# Fitting a nanobody to a helical patch on a DUF1311 protein

Leucine, isoleucine, phenylalanine and methionine offer a binder greasy surface to bury, but when glutamates and arginines border them, it must do so without stranding a charge away from water. That was the problem posed by this largely helical site on a DUF1311 domain-containing protein from Rhodobacterales. All structures and binding outcomes here were computed, not measured.

Target sequence: MKGLWAVLLLIVPMPAVAQEWDCTDFAALPQQGINACLAEEYARVDAELNAVYQSVLADAQGAMPDLIRTAQRAWIPFRDAACEAEAEFMRGAPAEAALRLSCLIRLTETRTDELGYLDHGE

Starting nanobody (VHH, 121 residues): EVQLVESGGGLVQPGGSLRLSCAASGSIFNLLPKAWYRQAPGKGRELVAGITTTGTTNYADSVKGRFTISRDNAKNTLYLQMNSLRPEDTAVYYCAFSFLPLSDDSRHAYWGQGTLVTVSS

This is the structural model for those sequences.
Amino acid sequence: MKGLWAVLLLIVPMPAVAQEWDCTDFAALPQQGINACLAEEYARVDAELNAVYQSVLADAQGAMPDLIRTAQRAWIPFRDAACEAEAEFMRGAPAEAALRLSCLIRLTETRTDELGYLDHGE
Amino acid sequence: EVQLVESGGGLVQPGGSLRLSCAASGSIFNLLPKAWYRQAPGKGRELVAGITTTGTTNYADSVKGRFTISRDNAKNTLYLQMNSLRPEDTAVYYCAFSFLPLSDDSRHAYWGQGTLVTVSS
Repeated sequence: MKGLWAVLLLIVPMPAVAQEWDCTDFAALPQQGINACLAEEYARVDAELNAVYQSVLADAQGAMPDLIRTAQRAWIPFRDAACEAEAEFMRGAPAEAALRLSCLIRLTETRTDELGYLDHGE
Repeated sequence: EVQLVESGGGLVQPGGSLRLSCAASGSIFNLLPKAWYRQAPGKGRELVAGITTTGTTNYADSVKGRFTISRDNAKNTLYLQMNSLRPEDTAVYYCAFSFLPLSDDSRHAYWGQGTLVTVSS
């Protein structure tokens, strides 16, 4: 009646080294790294827009929720089309995605500010 | 690929003026925020002046009223007019372009090789 603690060394297979980019120094990155870091920044900026949008909707009364939803539904395809036009300057080059993401980040931050302005409902 | 070439540096006496230029590849010049940075010997790189794609400018407190950032979109050229120069303005000056809005954050993707400005009597 003696439990031998077998130390189970789980051989955890080391995953292939995931490519993690240092997003604090874009000048040291290849274009793939710049694009990856911009995609992360866009995800953060998009999440902030969605948080502000939900907060503004929650506070809105009367006709405002439907007006805000209608404006946002129209803004999304505008954003995508506008950023596609900017990305065209580098079509077929690795920097095409960086231009698209730069535009997406800019328009999304601007939209977040504009929605925050509407947070003065009555 | 974006290439940036600075020019206009040199030796100048205190109180003098210099105009720096940064020539850029034309395909993306109008689409990216632009800035001038400087690095004094033994110090970190610091933002001097920035300009957004819409023409909004910002300046470090140490250069406000003396330096002016400007651009010529038709020539794909960024400028820094430096007036009333002081010995503490001595540094290598770099132009930089960013995919992100301008900030003190050094996430600029494209940098020139720099032009030396020396302010000495």

Numbering runs sequentially along each chain, not by an antibody scheme. In the starting model, the binder's CDR1 laid I28 against target M90, and L31 against target F89 and L99. From CDR3, F99 nestled among target I34, L38, A98, L99 and S102, with a backbone hydrogen bond to S102. Binder L100 lay beside it, and binder R107 formed a salt bridge with target E41.

Each variant was built on the running best, initially this design, and compared with it. Edits always refer to the binder.

## CDR3 against the helices

Computationally, the binder carrying L100Q bound unfavorably compared with the running best. Leucine had rested against target F26, L38, I105 and E41, whereas the glutamine variant could not be placed reliably. An amide needs hydrogen-bond partners when buried, and this mostly nonpolar patch probably offered too few.

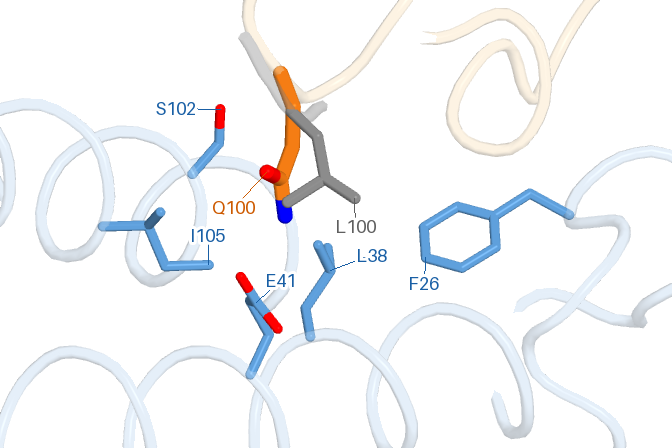
L100Q near target F26, L38, E41, S102 and I105, with the old side chain gray, the new one orange and target residues blue. Dashes in these pictures mark polar contacts in a single prediction; the text counts only contacts that most of the models share.

L100Y was evaluated next, and the predicted effect on binding was unfavorable. Again no dependable complex emerged. Tyrosine has ample nonpolar surface, so polarity may not be the only constraint: a long, rigid ring may have fitted poorly where branched leucine had sat.

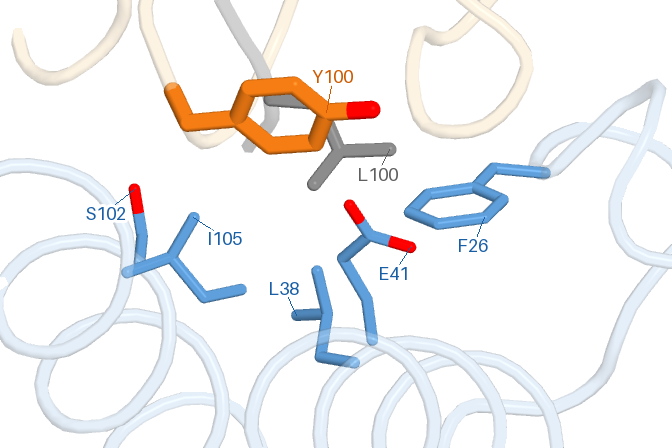
L100Y with target F26, L38, E41, S102 and I105.

My read on F99W with L100H, from the prediction, was a probable loss in affinity. Both original side chains had leaned on target L38, and with both replaced the binding geometry became uncertain. Tryptophan added bulk and histidine added polarity, but their effects could not be separated.

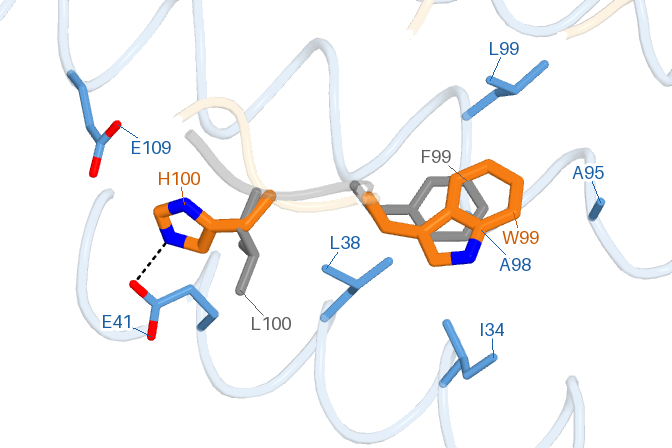
F99W and L100H among target I34, L38, E41, A95, A98, L99 and E109.

## The loop flanks and the target's N-terminal side

Here N58G in CDR2, with D104P in CDR3, lowered predicted binding. Neither original residue had consistently touched the target, yet the variant had no well-defined docking position. Contacts did not explain this, though glycine loosens a backbone and proline restricts it, so either might have disturbed a loop.

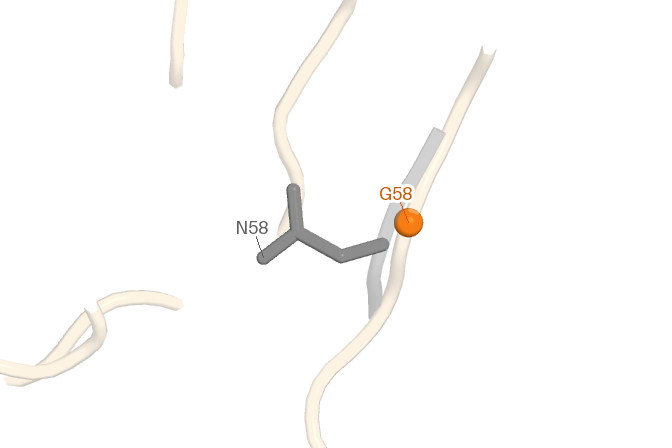
N58G, with no target residue near enough to draw.

In the computation, the binder carrying H108Y in CDR3 compared favorably with the running best. Histidine had only grazed target F26 and A27, while tyrosine settled against C23, C37 and L38. Binder Y110 also gained packing and a hydrogen bond with target Q31, and binder W111 reached target A28. The larger ring plausibly suited the nonpolar sulfur and leucine surface and helped seat its neighbors. This variant became the running best.

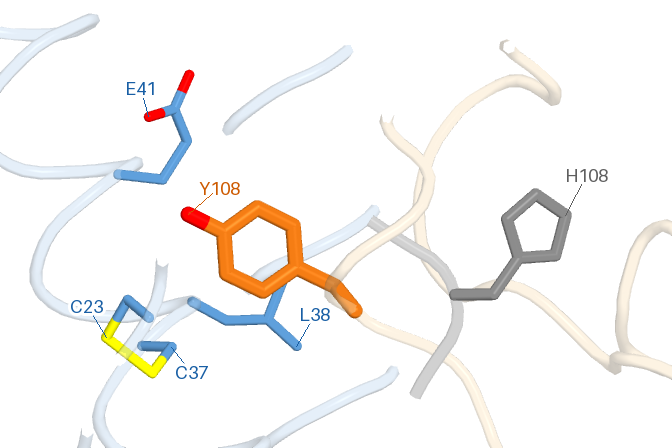
H108Y beside target C23, C37, L38 and E41, with the old binder superimposed on the new pose.

When R107K was evaluated, the computed call was unfavorable. In the running best, this CDR3 arginine now lay along target T24, D25 and F26; lysine merely brushed C23, T24 and F26. Since the charge was preserved, the loss likely reflected arginine's reach and its flat guanidinium group, which covers more surface.

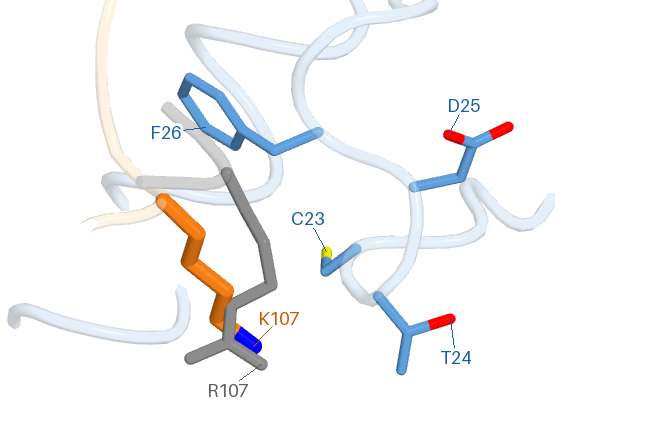
R107K beside target C23, T24, D25 and F26.

I read the prediction for D105P, also in CDR3, as a probable loss in affinity. The aspartate's faint contact with target F26 vanished and the binder repositioned. Binder S106 gained a backbone hydrogen bond with target F26, R107 regained its salt bridge to target E41, and L31 met target L99. However, R107 left target T24 and F26, and Y108 left target C37. The new polar bonds apparently did not repay the lost packing or proline's constraint on the loop.

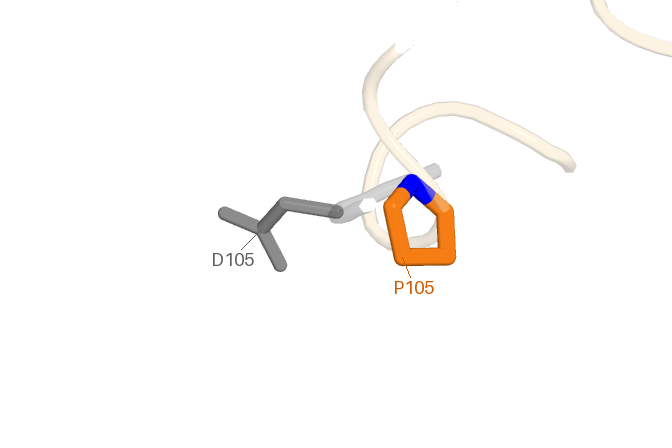
D105P, with the old binder superimposed on the new pose and no target residue near enough to draw.

Together, D105L and S106V reduced modelled binding. Both positions only skimmed target F26 before and after, although binder L31 picked up target L99. The edits probably added greasy surface without burying it, which earns little.

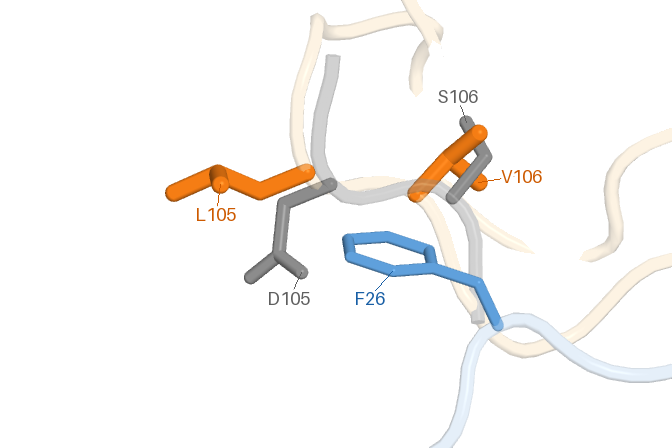
D105L and S106V near target F26.

Computationally, the binder carrying D105F and Y108K bound far less favorably than the running best, and its placement became unreliable. Putting a charge where tyrosine had covered target C23, C37 and L38 was a plausible cause, but the phenylalanine may have contributed too.

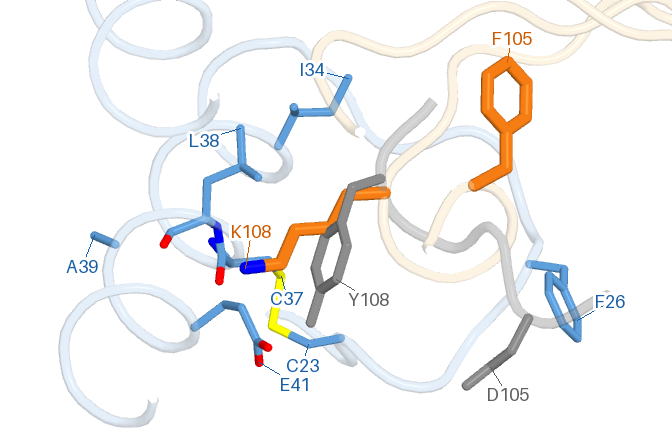
Y108K and D105F superimposed on the earlier pose, with target C23, F26, I34, C37, L38, A39 and E41.

R107K was then evaluated with Y110A, and the prediction was unfavorable. Lysine kept target T24 and made a backbone hydrogen bond with F26. Alanine, however, gave up tyrosine's hydrogen bond to target Q31 and its packing on Q31 and I34, only grazing A27. The binder shifted: F99 and Y108 gained target F26, but F99 lost target L99, L100 lost L38 and Y108 lost C37. Because R107K had already scored lower alone, the cost of Y110A remained unclear.

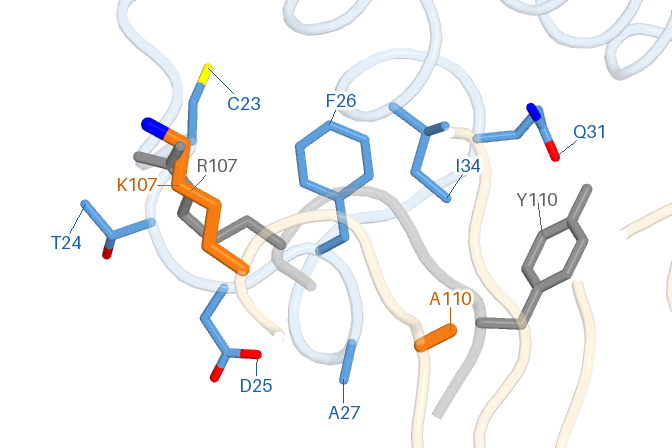
R107K and Y110A with target C23, T24, D25, F26, A27, Q31 and I34.

My reading of the model for T57I with Y108F was probably no real difference in affinity. Position 57 in CDR2 stayed clear of the target. Phenylalanine kept target C37 and L38 and exchanged C23 for E41, while binder W111 lost target A28. This suggested that the ring at 108 mattered more than its hydroxyl. Neither edit was kept.

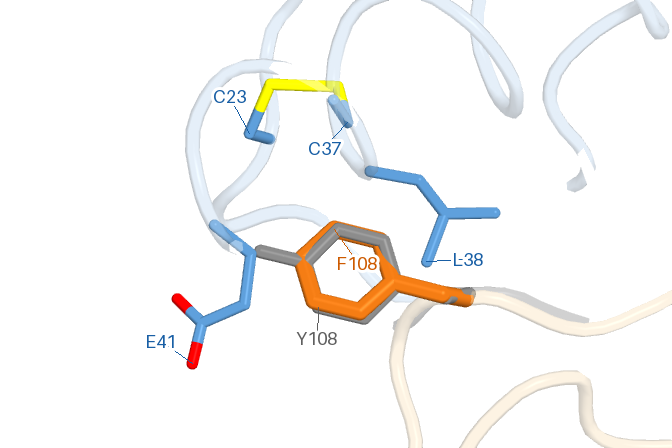
Y108F with target C23, C37, L38 and E41.

## CDR1 and the pocket around target S102

Here L31F with D105E raised predicted binding, and both were carried forward. In CDR1, leucine had touched target F89 and M90; phenylalanine spanned E86, F89 and L99. Glutamate lost the aspartate's light touch on target F26. As the binder moved, S106 formed a backbone hydrogen bond with target F26, and R107 left target T24 to pair with E41, near the like charge of R44. Binder Y108 lost target C37 and L38. An aromatic ring beside F89 was an appealing explanation, but neither edit was tested alone.

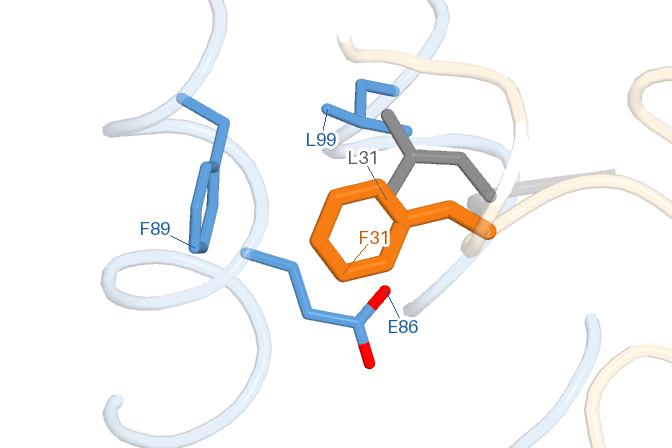
L31F with target E86, F89 and L99, the old binder superimposed on the new pose.

By computation, the binder carrying F99Y bound favorably compared with the running best and replaced it. Tyrosine retained phenylalanine's contacts with target I34, L38, A98 and S102, including the backbone hydrogen bond. Binder S106 gained target T24 and Y108 gained a backbone hydrogen bond with target A27, while Y110 lost its bond to target Q31. The hydroxyl had no evident partner, so the benefit may have come from subtly reseating CDR3.

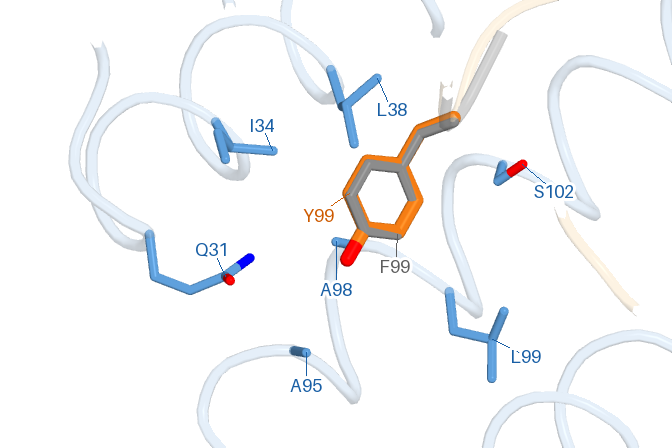
F99Y among target Q31, I34, L38, A95, A98, L99 and S102.

L32V in CDR1 was evaluated with Y99W, and the predicted call was strongly unfavorable. Valine lost leucine's slight contact with target L99 and S102. Tryptophan spread onto target F26, M90, A95 and L99 but lost I34 and the hydrogen bond to S102. The binder was displaced, and L100 came away from target F26 and E41. The bulky indole may have pried the interface out of register despite its wider reach, although tryptophan was never tried alone.

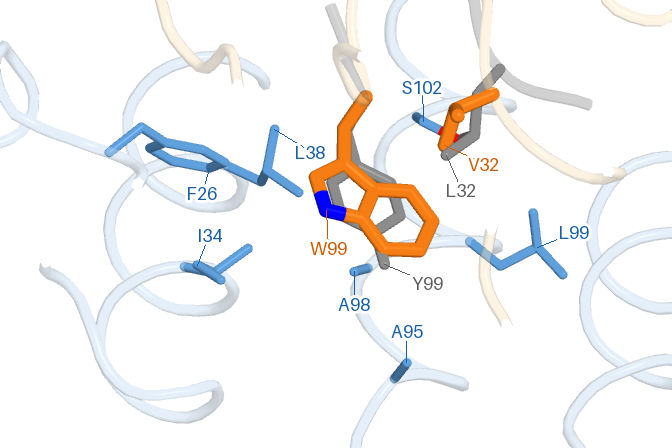
Y99W and L32V with target F26, I34, L38, A95, A98, L99 and S102.

## Around the edges of the interface

For K34M in CDR1, I took the prediction to mean a probable large loss in affinity. Neither lysine nor methionine maintained contact with the target, so the contacts offered no explanation. The lysine may have supported the binder's own loop structure.

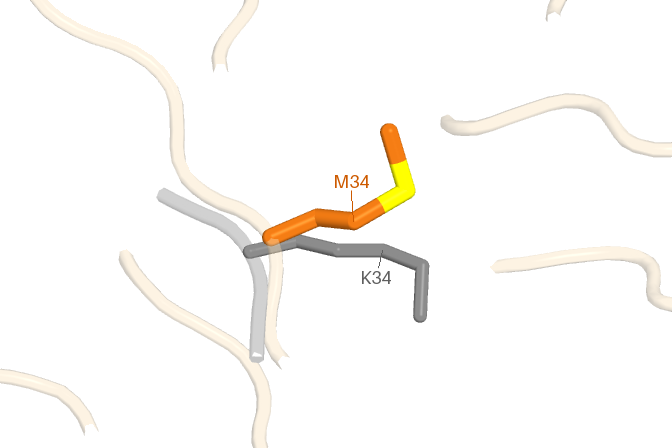
K34M, with no target residue within drawing range.

Here S27V in CDR1 kept predicted binding about steady and was not retained. Serine's hydrogen bond to the backbone of target F89 disappeared, and valine made no lasting contact. Meanwhile binder I28 gained target F89, and Y110 recovered its bond to target Q31 and touched I34, perhaps offsetting the loss.

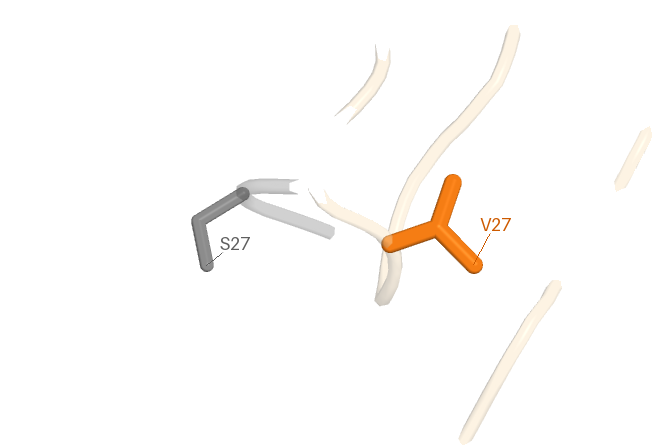
S27V, with the old binder superimposed on the new pose and no target residue near enough to draw.

Computationally, the binder carrying P33N in CDR1 and L102T in CDR3 bound more favorably than the running best, and both edits were kept. Neither position engaged the target before or after. Binder Y99 gained target L99 and Y110 regained its hydrogen bond to target Q31, while L100 lost target F26. The effect was presumably indirect, through loop shape, and could not be assigned to either edit.

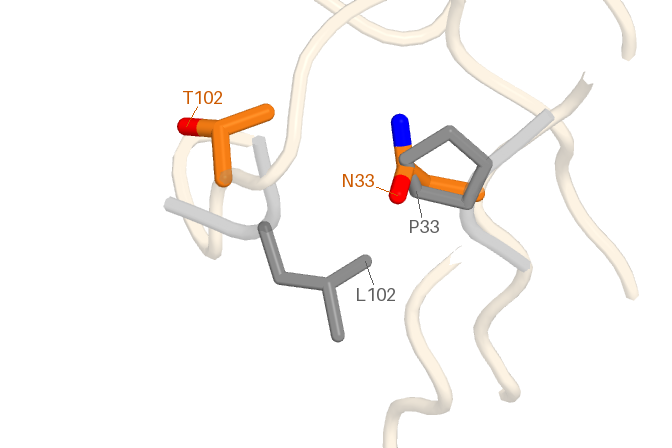
P33N and L102T, with no target residue close enough to show.

## What this target wants

That last variant was the best overall, carrying L31F, P33N, F99Y, L102T, D105E and H108Y. Its interface was modelled with confidence, and its predicted binding was far better than the starting design's.

Final sequence: EVQLVESGGGLVQPGGSLRLSCAASGSIFNFLNKAWYRQAPGKGRELVAGITTTGTTNYADSVKGRFTISRDNAKNTLYLQMNSLRPEDTAVYYCAFSYLPTSDESRYAYWGQGTLVTVSS

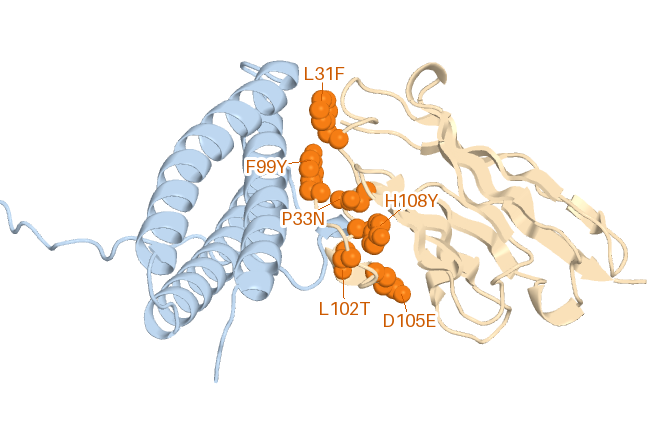
The final complex, with the target pale blue, the binder pale orange and side chains that differ from the start as orange spheres.

The predictions favored a nonpolar core built from CDR3: tyrosine at binder 99, against target I34, L38, A98, L99 and S102, and leucine at 100, against target L38, E41 and I105. CDR1 extended that core, with I28 on target M90 and L99, and F31 on target E86, F89 and L99, though F31 was only tested alongside E105.

Around the core, the models favored arginine over lysine at binder 107, where it finally met target F26 and E41. Binder S106 bonded to the backbone of target F26, and Y110 to target Q31. At binder 108, tyrosine outdid histidine and phenylalanine appeared comparable, although this position was not among the final model's main contacts.

The predictions argued against glutamine or tyrosine at binder 100, proline at 105 and methionine at 34. Less directly, since these came in paired edits, they disfavored tryptophan at 99, histidine at 100, lysine at 108 and greasy side chains at 105 and 106. Overall, they favored side chains that fitted the nonpolar patch closely, with polar bonds around its rim and care even at loop positions that never touched the target.